# Mutating a minibinder against a DUF4304 domain-containing protein

A tryptophan, set beside a proline in a loop, was the most distinctive residue of this binding site on a DUF4304 domain-containing protein from Pseudomonadota. Its partner was a helical minibinder of 78 residues.

Target sequence: MDAESFIASIHPLLKASGFKKSNATWRKDQGESVAVFNVQKSPWGGGAYCLNMGVYFHALGSEASPTESKCHVQRRLDVDSPASVVEAATEWFHARASLQGAALLAEADSKKGLVFHAVRTAASA

Starting binder: LEKSAKEVLEDEDLLLSYVKSNPIVREILDIYIKKRGLYDAESIYKAAIEVLKELKKNMPEVKKKIKDEDILELIEEV

Predicted structure:
């Protein structure tokens, strides 16, 4: 499945879960945080793409519509069926919706993705 | 840039945010991550610095392909 077909297929599923799309990025405000899902296309073309997830915490910055690269917790998903991806992403976002939740998962998350130092520092305060 | 290029280069979180926001630089960093099996922020930060230093060696070609002035400033400063 190419990137355009994947985007077309996953869009209604993410919309049904409360996400709003802008370009190839979907955002959902979770109260304390913004859940961010992104389809990253190769800059060299050829139809290759990656699936990125991130959670941006309002306590750590002032972006209303953050990009995935600015999120304080980030992880790549393997490409799979749109329904399977939404299910996995939804569970991942929910577990990290609060700064406390993200901080509890930070050690494990840092082995499979990126956890900004600000997450651990703010949770300890 | 939100801060001076020197300050961004010294801030692990902020540097990674800028590097990952540029699709060309991010793709190169992703290659380093995959080939080296990197998974922690410190190792990924060090790889990002290496990517910027490598790009700096050939600024004329970099400037043809990368137009993001923030990332270009970081490449020049590293």

All structures and changes in binding described here were predicted by a computational model, and none was observed in an experiment.

At the start, the binder's helix 2 lay against target residues K70, Q74, L114, F116, H117 and A118. Helix 3 met the target's P43–W44 loop and a polar patch of Q40, E68 and R76, while the binder loop that followed reached target K111. Each step made one mutation in the template, meaning the best design up to that point.

## 1. S21G

Replacing the serine at position 21 of helix 2 with glycine was favored by the calculation, and S21G entered the template. Both residues only grazed target S69, so their contacts did not explain the gain. Glycine usually destabilizes a helix, but losing the side chain may have let this one settle more comfortably against the target.

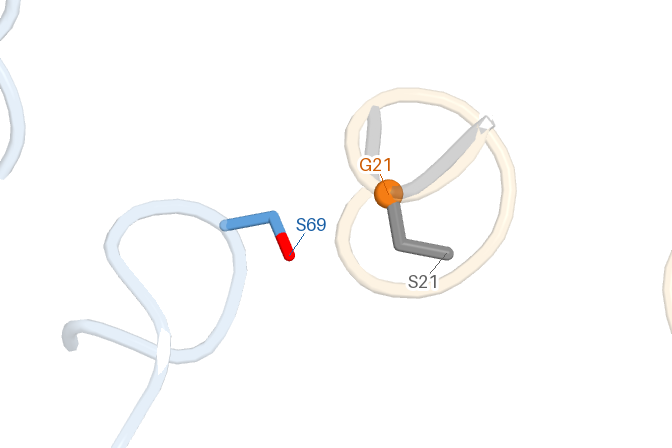
S21G beside target S69, with the old side chain in gray, the new residue in orange and the target's residues in blue. Dashes in these pictures mark polar contacts in a single prediction; the text goes by what most predictions agree on, which may be fewer bonds.

## 2. S17R

The calculation strongly disfavored S17R, one turn earlier in helix 2, and the template was kept. The serine had rested against target K70 and made a backbone hydrogen bond with target S69. With arginine, the model found no reliable placement for the binder. A long, positive side chain probably fitted poorly in a tight space beside a lysine.

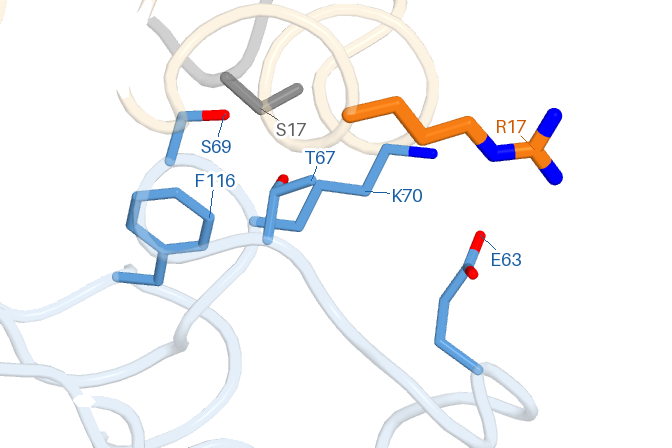
S17R laid onto the earlier design's pose, near target S69, K70 and F116.

## 3. P23W

P23W, near the start of helix 3, was strongly disfavored and was dropped. The binder's proline had lain against target P43, whereas the tryptophan variant had no dependable binding mode. The large ring may have crowded the target loop, or the helix may have missed the rigid start that proline provides.

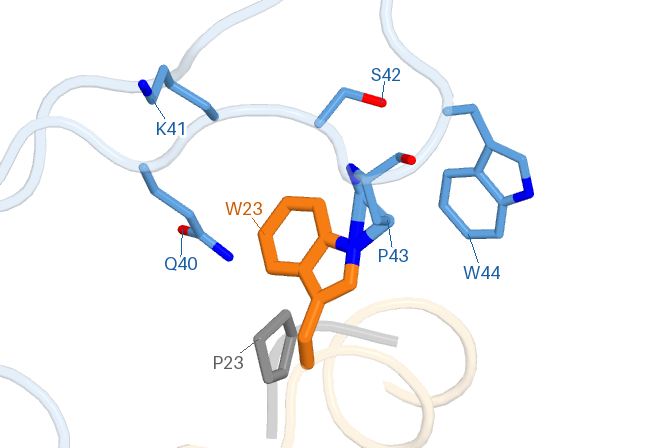
P23W with the target stretch from Q40 to W44.

## 4. Y39F

The calculation was essentially indifferent to Y39F, in the loop after helix 3, so tyrosine stayed. It had leaned on target K111, while phenylalanine only brushed target S110, K111 and G113. Neither the hydroxyl group nor the closer contact with that lysine seemed to contribute much in this template.

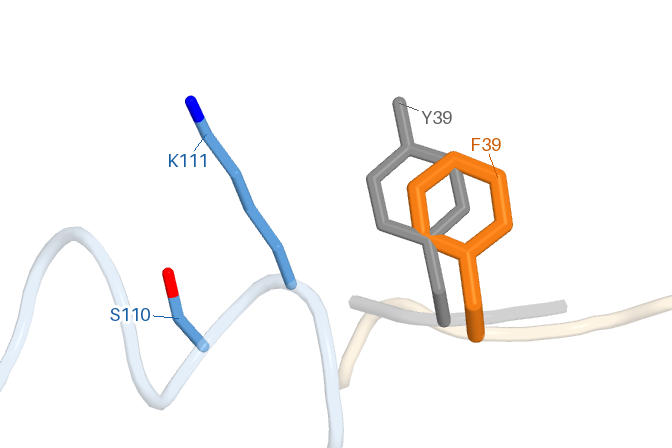
Y39F next to target S110 and K111.

## 5. K20Y

Exchanging lysine for tyrosine in helix 2, K20Y, was heavily disfavored, leaving the template unchanged. The lysine had formed a hydrogen bond with target Q74, and the variant could not be placed with confidence. A stiff aromatic ring was probably a poor substitute for a flexible chain carrying a hydrogen-bond donor at its tip.

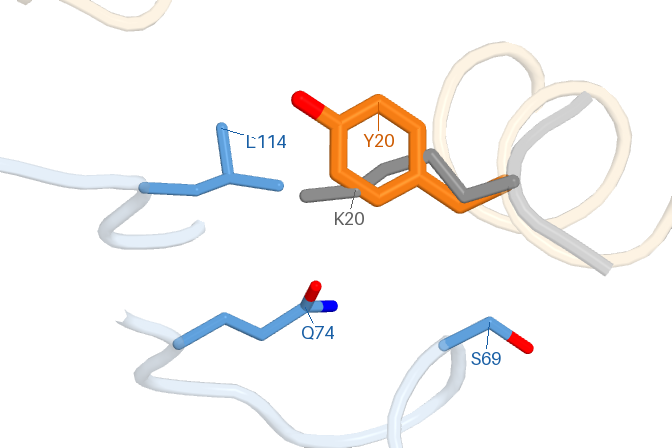
K20Y among target S69, Q74 and L114.

## 6. D30L

D30L, in helix 3, was disfavored by a wide margin and was discarded. The aspartate had made a salt bridge with target R76 and a hydrogen bond with target Q40. Leucine has a similar branched shape but can make neither interaction, and no convincing complex emerged. This patch appeared to need a polar, preferably negative, partner.

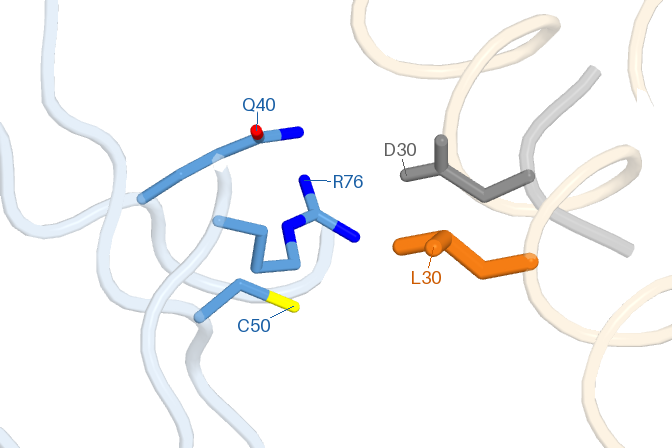
D30L facing target Q40, C50 and R76.

## 7. I33L

The calculation strongly favored I33L, farther along helix 3, and this variant became the template. Neither isoleucine nor leucine kept a consistent contact with the target, but the interface shifted elsewhere.

Binder K20 gained contact with target L114. Binder Y39 moved from target K111 to K112 and formed a main-chain hydrogen bond with target G113. Meanwhile, binder S17 lost its backbone hydrogen bond with target S69, and binder P23 came away from target P43.

Leucine branches farther from the backbone than isoleucine and generally suits helices better. It may have adjusted the binder's internal packing, and so changed how the nearby loop met the target.

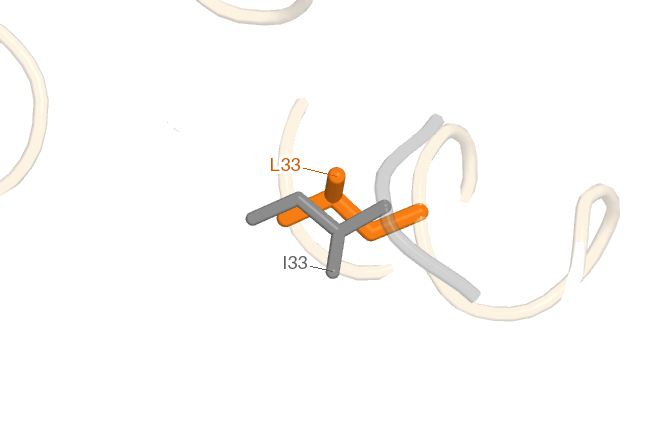
I33L, with no target residue close enough to be drawn.

## 8. A41R

A41R, in helix 4, was strongly disfavored by the calculation and was not carried forward. The alanine had nestled against target S110 and L114, with main-chain hydrogen bonds to target S110 and G113. Arginine kept the L114 contact but lost those bonds, instead lying against target H117 and hydrogen-bonding to it and to the backbone of target V115.

Although binder S17 gained a hydrogen bond to the backbone of target S69, binder E12 and D13 both lost their packing against target H117. D13 also lost its bond to the backbone of target A118. The arginine seemed to make its new contacts at the expense of more useful ones.

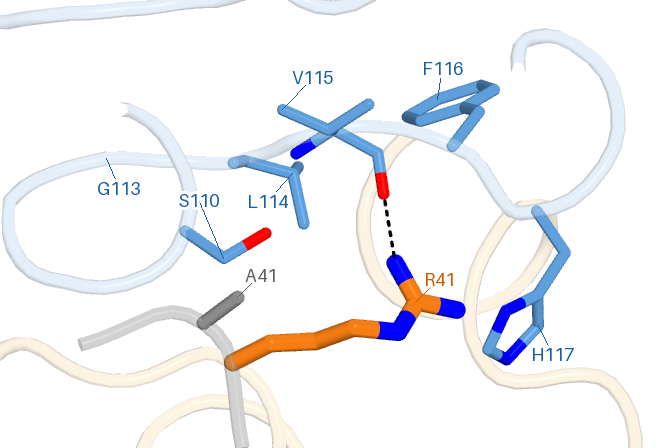
A41R with target S110 and the stretch from G113 to H117.

## 9. G21S

Restoring the original serine in helix 2, G21S, was disfavored, so glycine remained. Either residue again made only glancing contact with target S69, although target P43 now lay against binder P23 instead of binder I24. The reversal agreed with step 1 and showed that the computed preference for glycine persisted with L33 present.

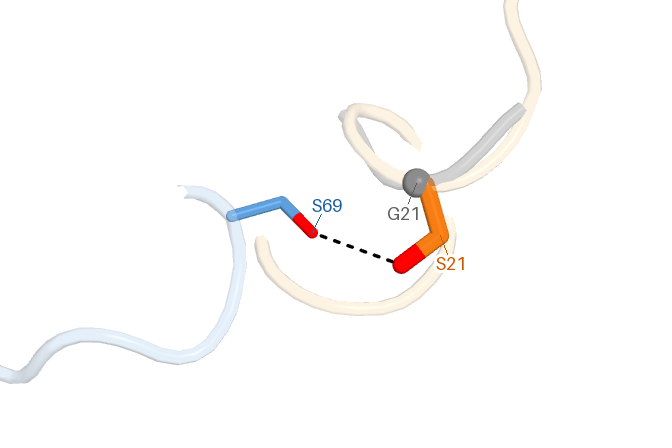
G21S beside target S69.

## 10. I28Y

I28Y, in helix 3, was neither favored nor disfavored to any clear degree, and the template kept isoleucine. That residue had only skimmed target W44, whereas tyrosine settled against it. An added aromatic contact with this conspicuous tryptophan was thus not enough to improve predicted binding.

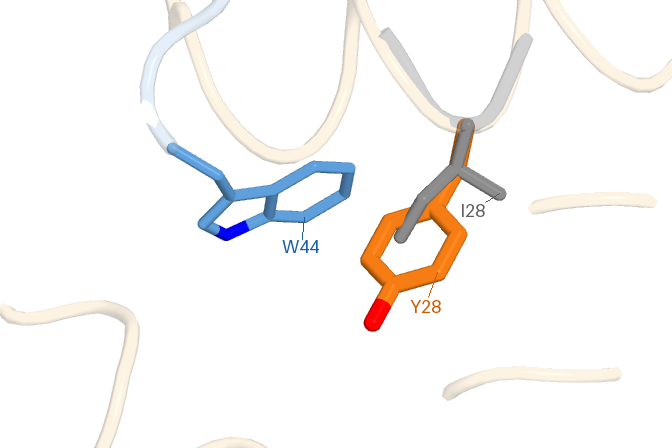
I28Y alongside target W44.

## 11. K20S

The calculation heavily disfavored K20S in helix 2, and lysine was retained. In this template it both hydrogen-bonded to target Q74 and lay along target L114. Serine was presumably too short to do either job, and the binder's position became uncertain. Together with step 5, this suggested that excess bulk was not the only way to upset this position.

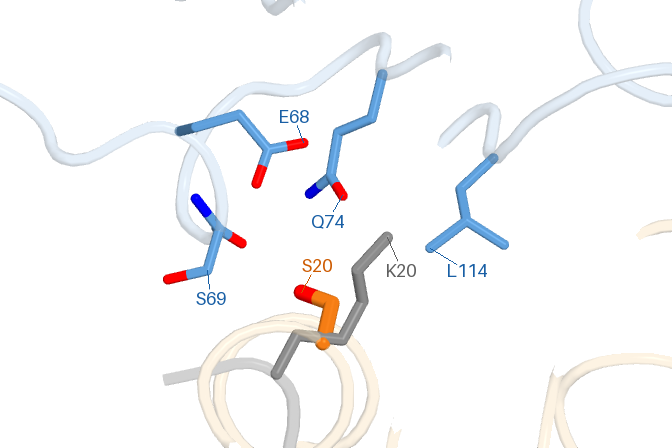
K20S among target E68, S69, Q74 and L114.

## 12. D13P

Introducing proline into helix 2 with D13P was strongly disfavored, and the template stood. The aspartate had sat against target F116 and H117 while hydrogen-bonding to the backbone of target H117 and A118. The variant yielded no trustworthy complex. Proline removed the carboxylate and may also have distorted the helix, two effects that this step could not separate.

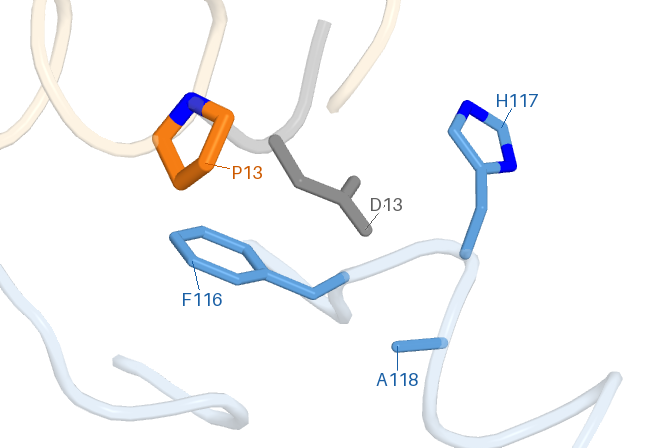
D13P laid onto the earlier design's pose, by target F116, H117 and A118.

## 13. S17F

S17F, also in helix 2, was sharply disfavored and was set aside. Serine had fitted against target K70, but with phenylalanine the model could not settle on a bound arrangement. Since a neutral ring and the charged arginine of step 2 fared alike, size was a likelier shared cause than charge.

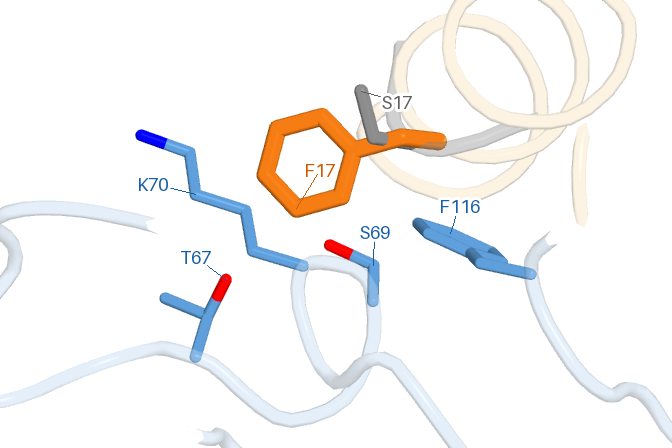
S17F laid onto the earlier design's pose, near target T67, S69, K70 and F116.

## 14. I24R

The calculation disfavored I24R, in helix 3, by a large margin, so isoleucine stayed. It had provided a nonpolar contact with target P43, and the arginine variant had no well-defined docking position. Pressing a long, charged side chain against the target's proline and tryptophan was probably costly.

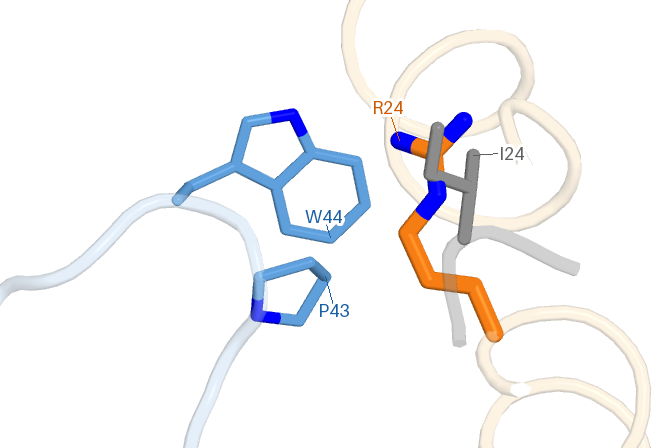
I24R laid onto the earlier design's pose, beside target P43 and W44.

## 15. D40A

Trimming the loop residue before helix 4 with D40A was strongly disfavored, and the template did not change. The aspartate had rested against target K111, while the alanine variant could not be reliably positioned. Aspartate may have offered a helpful charge near that lysine or stabilized the start of helix 4, but the contacts established neither explanation.

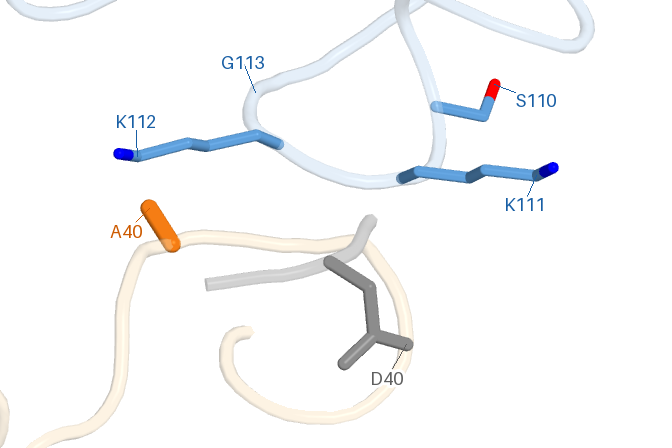
D40A laid onto the earlier design's pose, with target S110, K111, K112 and G113.

## 16. K20F

K20F, in helix 2, was heavily disfavored by the calculation and was not adopted. Phenylalanine kept the lysine's contact with target L114 and added one with target S69, but lost the hydrogen bond to target Q74. With tyrosine and serine also disfavored, the position seemed to need lysine's combination of reach, flexibility and a charged, hydrogen-bonding tip.

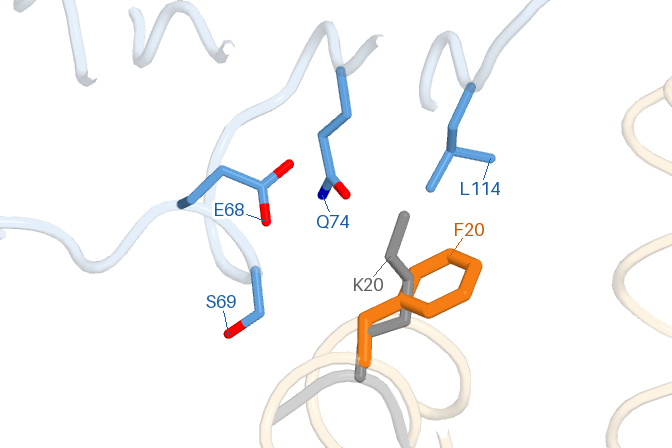
K20F among target E68, S69, Q74 and L114.

## The resulting design

The best design overall was the template from step 7, carrying S21G and I33L. The calculation strongly favored it over the starting binder, and its interface was predicted with confidence.

Final binder: LEKSAKEVLEDEDLLLSYVKGNPIVREILDIYLKKRGLYDAESIYKAAIEVLKELKKNMPEVKKKIKDEDILELIEEV

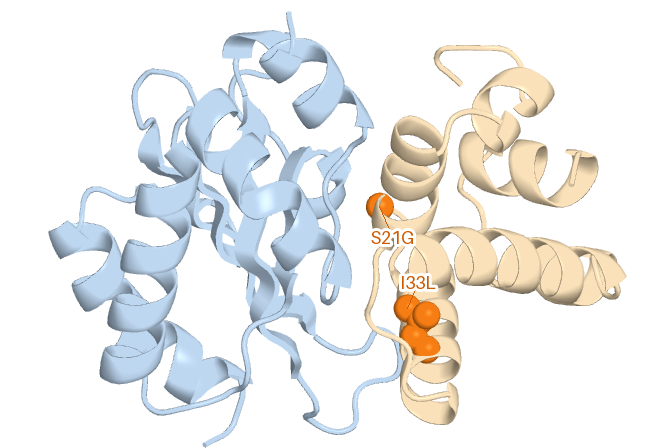
The whole final complex, with the target in pale blue, the binder in pale orange and the side chains that differ from the start as orange spheres.

## What this target wants from a binder

Along helix 2, the predictions favored an aspartate at position 13 to bond with the backbone of target H117 and A118, and a lysine at 20 to reach target Q74 and L114. They also favored small residues at 17 and 21, facing target K70 and S69. Binder E12, L16 and, in helix 4, I44 added contacts with target H117 or L114, but were never varied.

Along helix 3, the predictions favored proline at 23, a nonpolar residue at 24 against target P43, and an acidic residue at 30 for target R76 and Q40. Leucine was preferred at 33, even without a steady target contact. Binder R26 paired with target E68, and binder E27 lay along the target's W44 loop, though neither was tested.

Beyond that helix, the predictions favored aspartate at 40 and a small residue at 41, whose main chain bonded to target S110 and G113. Phenylalanine at 39 and tyrosine at 28 were tolerated without benefit.

The changes to avoid, according to the calculation, were bulky side chains at 17, 23 or 41, proline at 13, arginine at 24, and loss of the charged side chains at 20, 30 or 40.